Engineer: The target is a bacterial protein containing a lipocalin/cytosolic fatty-acid binding domain. What is its site like?

Analyst: It is mostly loops, rich in aromatic and aliphatic side chains, with some helix and strand residues. Every structure here is computed rather than measured, and each effect on binding reflects how a prediction model rates the interface.

Engineer: The target sequence is: MFKNTINSNQIKNLLVLLVIVTMGFSHPVVKNLDIERFMGRWYVISIIPNWFEDGKNAYDDYVLNPDGTVGVTYYAIKNGEVKTLKQKGYVNKDEPARWEVQIVKPYIPFYRAPYEVIILEENYNYMVVGYPDNSLGWIMSRTPIMDETIYTGILNQLENDFGYDQTLFEKVIHDIK

The starting design, a 66-residue helical minibinder, is: NDPYAELLDESLDKLINGDYKSPLAKPIAEIARIYNDKLDGGDEDDRKILAFIFREFVKGLEADNQ

The predicted pose of the binder on its target:
């Protein structure tokens, strides 16, 4: 297999021009999020389906880096195998609930996705990550099972306060043995 | 017929050949040309990620064309 690829200087020049295209509408994010308390594991309870986060037993691990960025590792089981996706979160200094997230494996230096914590429970037991055009969304919890009354309440809040179609959310299967 | 390959190709075509007002249109088109020239069969998961990203670029540029 040939090693000839895009010149590294071309890639470096693209990195300098870092392109963030999602300048569209954004949701108000939660106030006063404590970034250190927000770290750790978040299980995906339900998700608006996307093309690459489609596994079972899905969770993220968030680790605060010394430079104030967040290491994000997604884990799931797909076709009986562990699937991972590594990302880096750049936290807005004025709104710690608003990040820009960059995929680091594969390395894609020219794109950052908006990340918006739009609901956070008082004790940090569950939260929702929204997306500006409501085409994506993640309902997440410290545990892989969520009380159905709480879950239904979150869906109603997403619809009433953020304009989501709650029927787009699909529960992630958690079958830990 | 691979639906992610078709979506990726459609998005790349729009980015390379589209007419957009945003000052980001030119650097995005250059990125799109680089990936369009270097695309191979690759890993399906990588193709899904790229298809998503380039579609988000199209959405952003089209929104700026208001």
């Amino acid at each position: 297999m040939f090693k000839n690829t895009i010149n590294s200087n071309q890639i470096k020049n693209l990195l300098v021009l870092l392109v963030i295209v999602t300048m569209g509408f954004s949701h108000p994010v939660v106030k006063n999020l404590d970034i250190e308390r927000f770290m750790g594991r978040w299980y995906v309870i339900s998700i608006i389906p996307n093309w690459f986060e489609d596994g079972k037993n899905a969770y993220d691990d968030y680790v605060l880096n010394p430079d104030g960025t967040v290491g994000v590792t997604y884990y799931a089981i797909k076709n009986g195998e562990v699937k991972t996706l590594k990302q880096k979160g750049y936290v807005n200094k004025d709104e710690p609930a608003r990040w820009e997230v960059q995929i680091v494996k594969p390395y894609i230096p020219f794109y950052r996705a908006p990340y918006e914590v739009i609901i956070l429970e008082e004790n940090y037991n569950y939260m929702v990550v929204g997306y500006p055009d409501n085409s994506l969304g993640w309902i997440m919890s410290r545990t892989p099972i969520m009380d159905e009354t709480i879950y239904t309440g979150i869906l109603n809040q997403l619809e009433n306060d953020f304009g989501y179609d709650q029927t787009l959310f699909e529960k992630v299967i958690h079958d830990i043995k | 017929n691979d639906p992610y390959a078709e979506l990726l190709d459609e998005s790349l075509d729009k980015l390379i050949n589209g007419d957009y007002k945003s000052p980001l249109a030119k650097p995005i088109a250059e990125i799109a040309r680089i990936y369009n020239d270097k695309l191979d069969g690759g890993d399906e998961d990588d193709r899904k990620i790229l298809a998503f990203i380039f579609r988000e670029f199209v959405k952003g540029l089209e929104a700026d064309n208001q």

What happens on changing binder phenylalanine 52 to leucine, in helix 3?

Analyst: Predicted binding is far weaker. The binder's Phe52 nestles among target Trp51, Phe52, Tyr111 and Leu136, whereas the variant has no reliable placement. Leucine is hydrophobic but probably cannot fill the space of the ring.

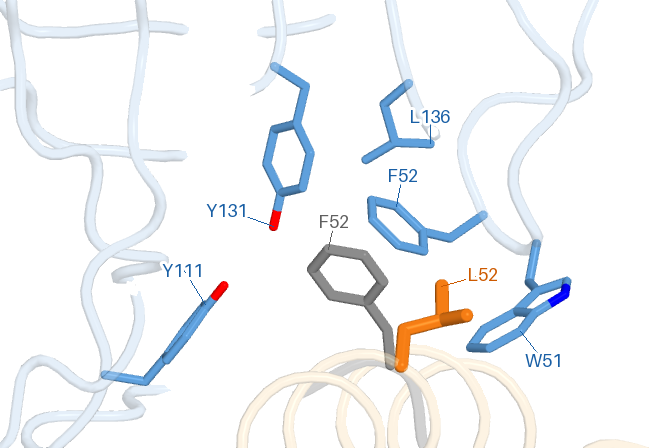
Phenylalanine 52 to leucine is overlaid on the earlier pose, with the old side chain gray, the new one orange, and target residues including Trp51, Phe52 and Tyr111 blue. Here and below, any dashes link polar atoms that lie close in one sampled model; the text goes by what most predictions agree on, which may be fewer bonds.

Engineer: And phenylalanine 52 to methionine?

Analyst: It scores far below the start, and its position on the target is uncertain. A flexible chain apparently cannot replace a flat ring among these aromatic neighbours.

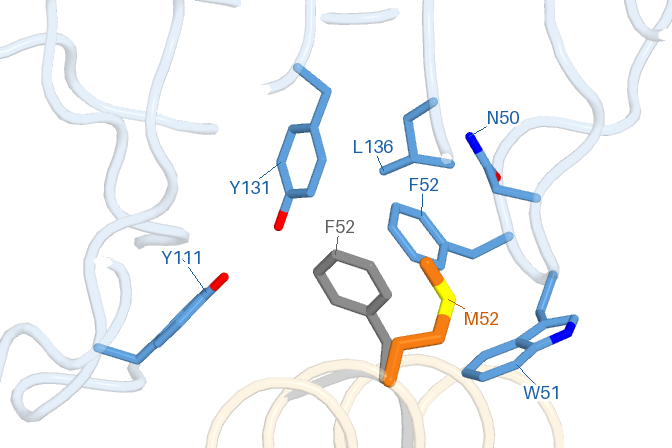
Phenylalanine 52 to methionine is overlaid near target Trp51, Phe52 and Leu136.

Engineer: What about leucine 24 to aspartate, aspartate 37 to glutamate and phenylalanine 57 to leucine?

Analyst: That variant is about level with the start, which stays. In helix 3, Leu57 keeps the ring's contacts with target Val21, Phe110 and Tyr111. In helix 2, Asp24 rests against target Ile20, which leucine only grazes, and position 37 stays unengaged. Binder Ile49 gains target Ile103, while binder Phe52 loses Tyr111.

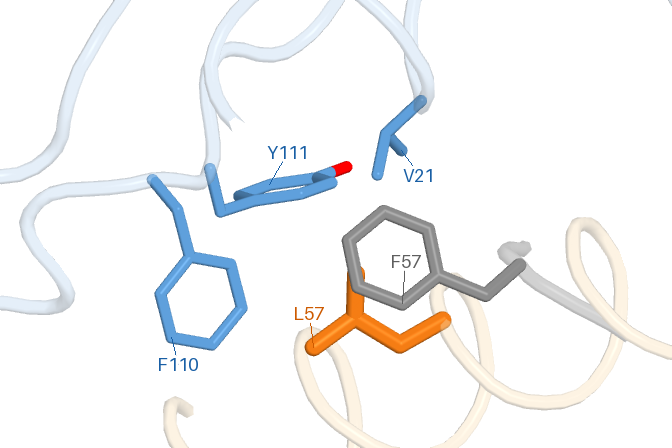
Phenylalanine 57 to leucine appears with target Val21, Phe110 and Tyr111.

Engineer: Take tyrosine 4 to methionine, aspartate 46 to tryptophan and phenylalanine 52 to tyrosine.

Analyst: It comes out far behind in the prediction, with no dependable pose. Originally, Tyr4 in helix 1 leans on target Trp51, and Asp46 in helix 3 brushes target Pro106. Burying a hydroxyl at position 52 may be costly, but no edit is isolated.

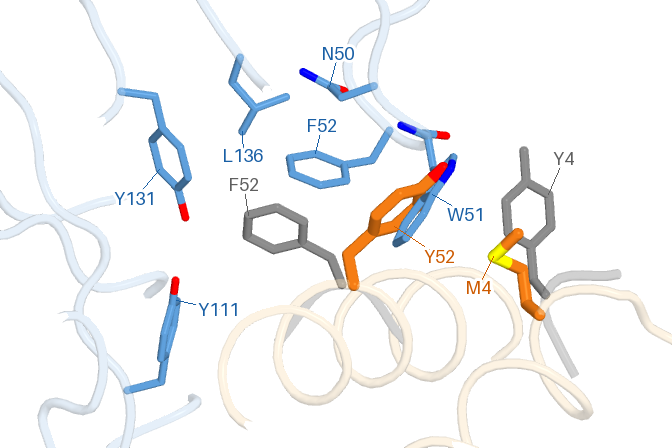
Phenylalanine 52 to tyrosine and tyrosine 4 to methionine are overlaid near target Trp51, Phe52 and Tyr111.

Engineer: How does alanine 51 to glutamate fare?

Analyst: It is expected to be a much weaker binder. Ala51 in helix 3 lies against target Trp51, and the variant cannot be placed with confidence. A longer, charged group plausibly fits poorly against that ring.

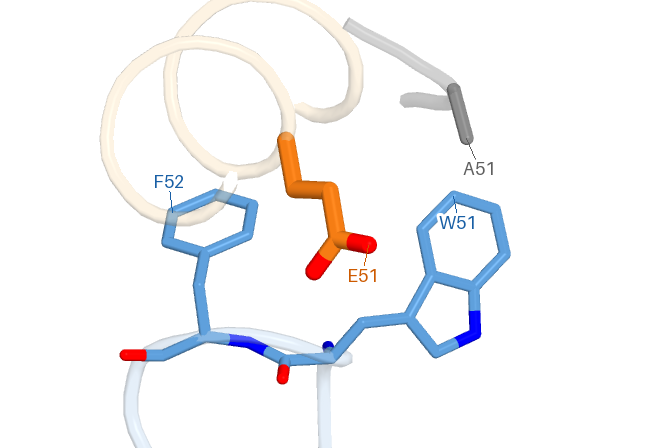
Alanine 51 to glutamate is overlaid beside target Trp51 and Phe52.

Engineer: And leucine 7 to phenylalanine, tyrosine 35 to valine and lysine 48 to aspartate?

Analyst: The variant is far inferior to the start by the score. Binder Leu7 and Lys48 originally touch target Trp51, and Tyr35 meets target Phe110. The edits span all three helices and leave no trustworthy pose, so the cause is unresolved.

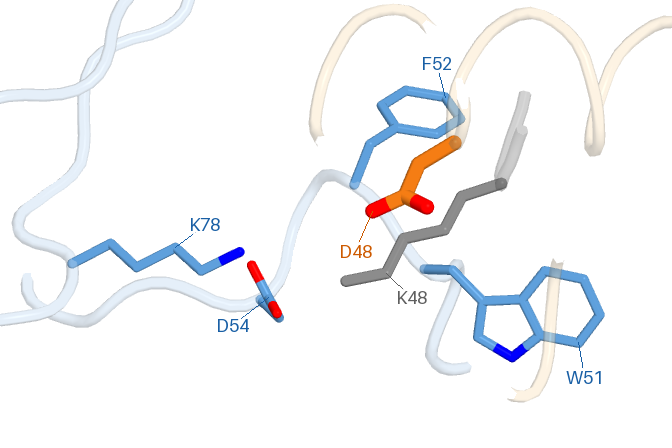
Lysine 48 to aspartate appears with target Trp51, Asp54 and Lys78.

Engineer: What about leucine 7 to valine?

Analyst: It scores above the start and becomes the best design so far. Both side chains reach from helix 1 to target Trp51, and binder Ile49 now gains target Ile103. The shorter valine may let the helices settle more comfortably.

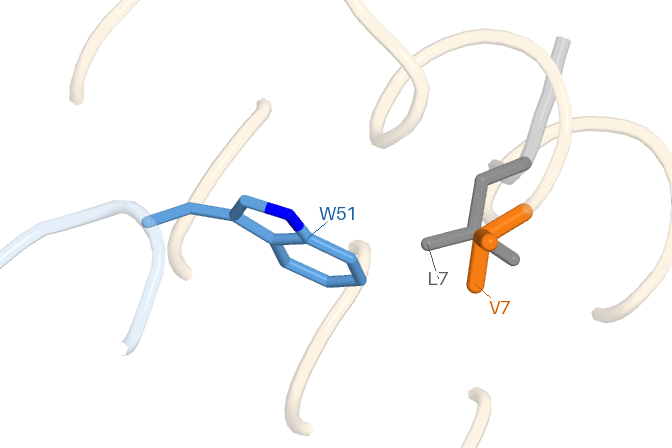
Leucine 7 to valine is shown beside target Trp51.

Engineer: With Val7 in place, what does tyrosine 35 to leucine do?

Analyst: Predicted binding is weaker. Tyr35 in helix 2 rests on target Phe110, but leucine only skims target Ile108. The binder shifts and its Phe57 also loses Phe110, suggesting that tyrosine helps brace this side of the interface.

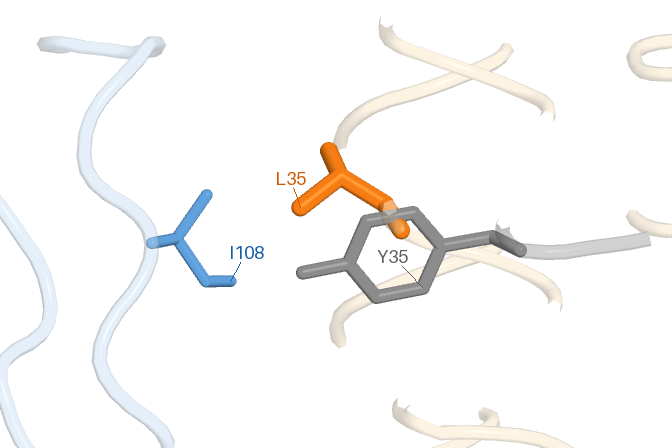
Tyrosine 35 to leucine appears near target Ile108, with the old binder overlaid on the new pose.

Engineer: How about leucine 24 to isoleucine, arginine 55 to glutamate and phenylalanine 57 to aspartate?

Analyst: That scores far below the best design so far, without a credible pose. Beforehand, Leu24 has no lasting contact, Arg55 lies along target Trp51, and Phe57 meets target Phe110 and Tyr111. Acidic groups probably suit these rings poorly, though the edits cannot be separated.

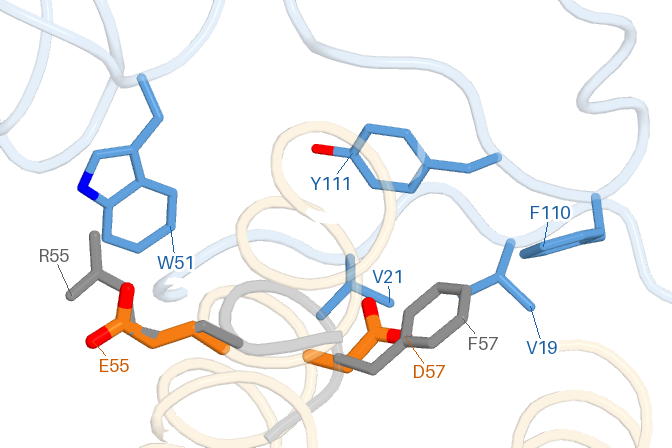
Phenylalanine 57 to aspartate and arginine 55 to glutamate are overlaid near target Trp51, Phe110 and Tyr111.

Engineer: And valine 7 to isoleucine, aspartate 46 to serine and leucine 50 to methionine?

Analyst: The variant comes out behind in the prediction. Ile7 retains target Trp51, but Ser46 loosens aspartate's contact with target Pro106. Met50 in helix 3 presses on target Phe110, which leucine hardly reaches, while binder Tyr35 loses that ring. This may be an unfavorable trade.

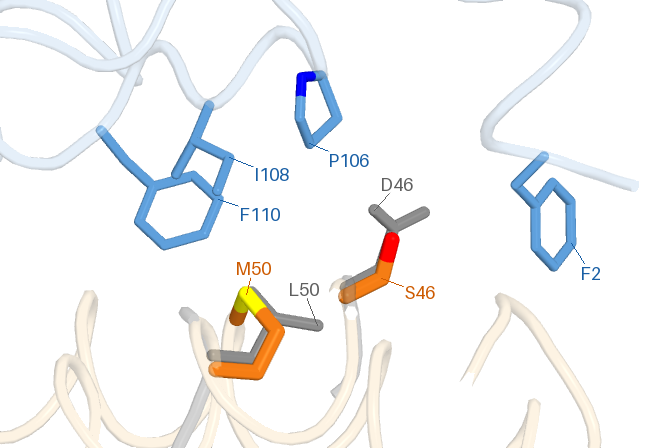
Leucine 50 to methionine and aspartate 46 to serine appear with target Pro106 and Phe110.

Engineer: What does glycine 41 to phenylalanine do, at the end of helix 2?

Analyst: Predicted binding is essentially unchanged, so glycine stays. It has no steady partner here, and the new ring merely brushes target Phe2 and Thr5, perhaps burying too little to matter. Binder Ile34 also gains target Ile6, without evident benefit.

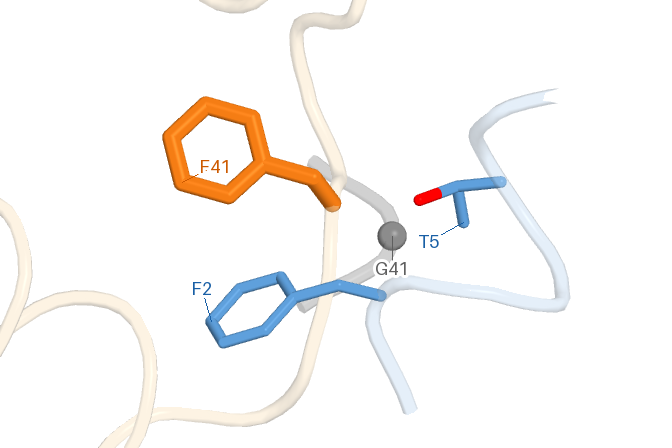
Glycine 41 to phenylalanine is shown near target Phe2 and Thr5.

Engineer: Consider tyrosine 35 to isoleucine, phenylalanine 52 to tyrosine and alanine 63 to leucine.

Analyst: It is far inferior by the score, and its placement is unreliable. Ala63 has no target contact to lose, but binder Tyr35 and Phe52 both engage target rings. Either replacement could contribute, and both variants carrying Tyr52 fare badly.

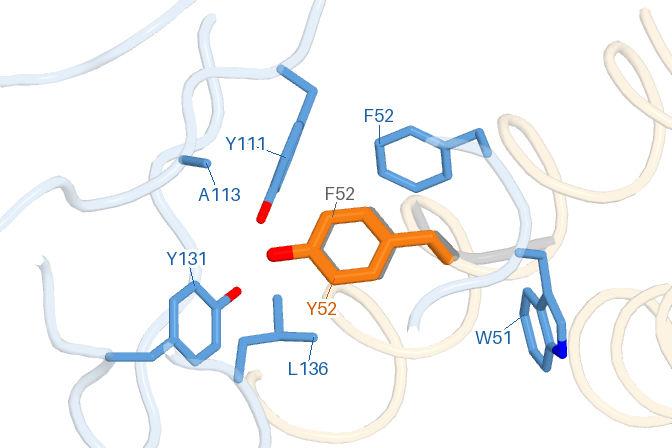
Phenylalanine 52 to tyrosine is overlaid among target Trp51, Phe52, Tyr111 and Leu136.

Engineer: And phenylalanine 57 to methionine?

Analyst: It scores about the same and is not kept. Methionine holds target Phe110 but loses Tyr111, and binder Lys59 loses a hydrogen bond to target Ser135. Together with the leucine variant, this suggests that position 57 accepts hydrophobic side chains without a ring.

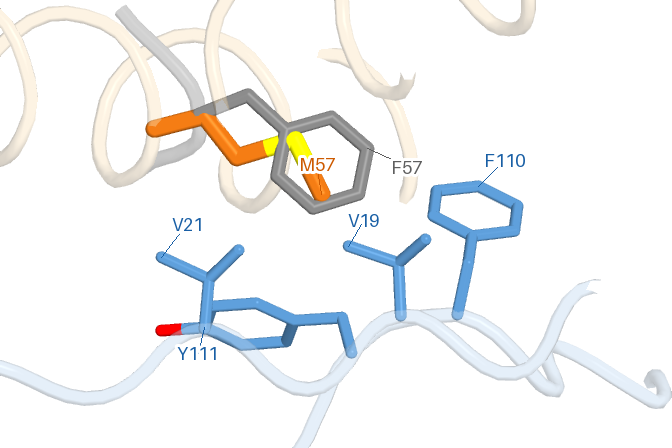
Phenylalanine 57 to methionine appears with target Val21, Phe110 and Tyr111.

Engineer: What about lysine 48 to valine, in helix 3?

Analyst: The variant is expected to be a weaker binder. Valine keeps target Trp51, adds target Phe52 and removes a positive charge near target Lys78. However, binder Asp45 loses its salt bridge to target Lys83, and Ile49 loses target Ile103. Those losses may outweigh the local gains.

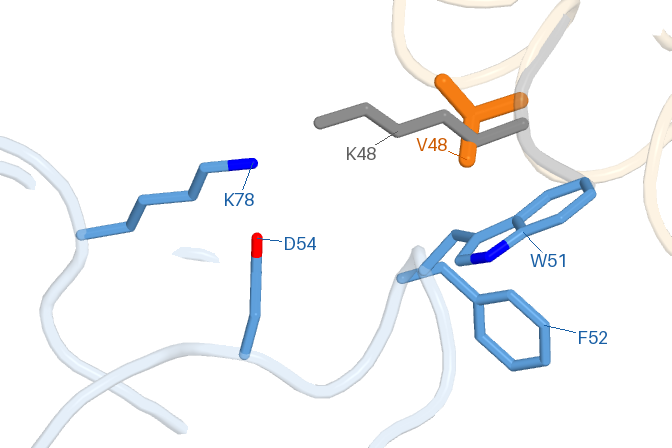
Lysine 48 to valine is shown with target Trp51, Phe52 and Lys78.

Engineer: How does alanine 51 to tyrosine compare?

Analyst: It scores below the best design so far. Both residues touch target Trp51, so the contacts do not explain the drop. Given the glutamate result, a small side chain seems preferable.

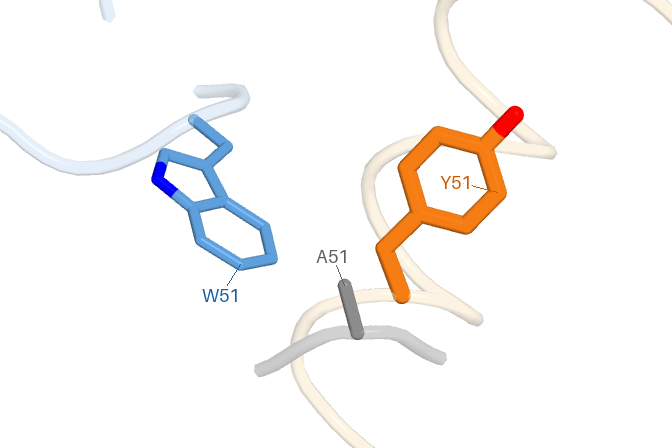
Alanine 51 to tyrosine appears beside target Trp51.

Engineer: And aspartate 2 to arginine, glutamate 6 to aspartate and glycine 42 to phenylalanine?

Analyst: This comes out ahead in the prediction, and all three edits carry forward. None of the old residues has a steady target contact. Now Arg2, in the opening loop, makes a backbone hydrogen bond with target Trp51, and Phe42, in the loop after helix 2, covers target Asn4 and Ile6. Asp6 in helix 1 stays unengaged. Either new contact could help, but neither is isolated.

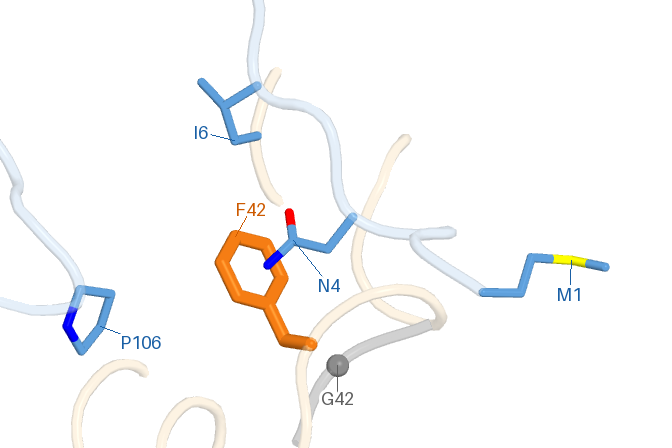
Glycine 42 to phenylalanine is shown with target Asn4 and Ile6.

Engineer: What about asparagine 1 to methionine?

Analyst: Predicted binding is stronger, and the edit is kept. The binder's terminal asparagine has no stable partner, whereas methionine lies across target Pro49, Asn50 and Trp51. Its flexible, nonpolar chain plausibly buries more of that loop.

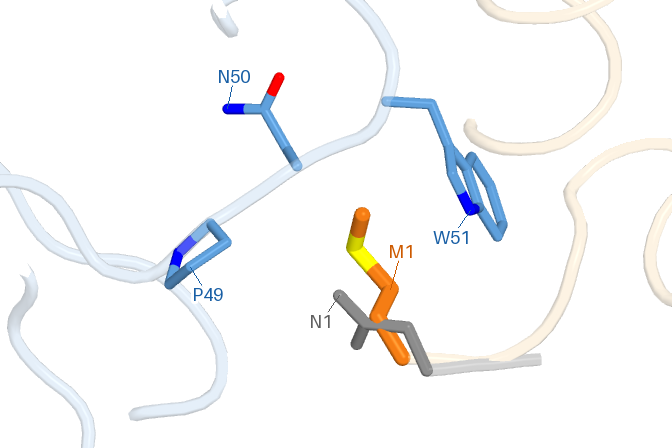
Asparagine 1 to methionine appears with target Pro49, Asn50 and Trp51.

Engineer: Which design is best overall?

Analyst: The one carrying Met1, Arg2, Asp6, Val7 and Phe42. It scores far above the start, with a confidently predicted interface. Its sequence is: MRPYADVLDESLDKLINGDYKSPLAKPIAEIARIYNDKLDGFDEDDRKILAFIFREFVKGLEADNQ

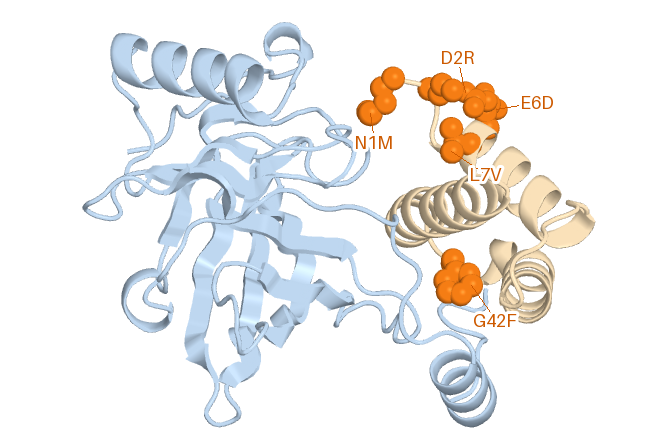
The final complex shows the target in pale blue and the binder in pale orange, with side chains that differ from the start as orange spheres.

Engineer: So what does this target want from a binder?

Analyst: The predictions favor phenylalanine at binder position 52, amid the target's aromatic loops. They favor surrounding target Trp51 with binder Met1, Tyr4, a compact Val7, a small Ala51 and the long chains of Lys48 and Arg55. Target Phe110 suits binder Tyr35 and a hydrophobic residue at 57, while binder Phe42, Ile49 and Ile53 extend the nonpolar surface. In the model, binder Asp45 and Lys59 form salt bridges with target Lys83 and Asp133, and binder Glu56 hydrogen bonds to target Tyr131.

The predictions argue against replacing binder Phe52, enlarging Ala51, or exchanging Tyr35 or Lys48 for smaller aliphatic residues. Less certainly, they also disfavor acidic side chains at 55 and 57, against the target's rings.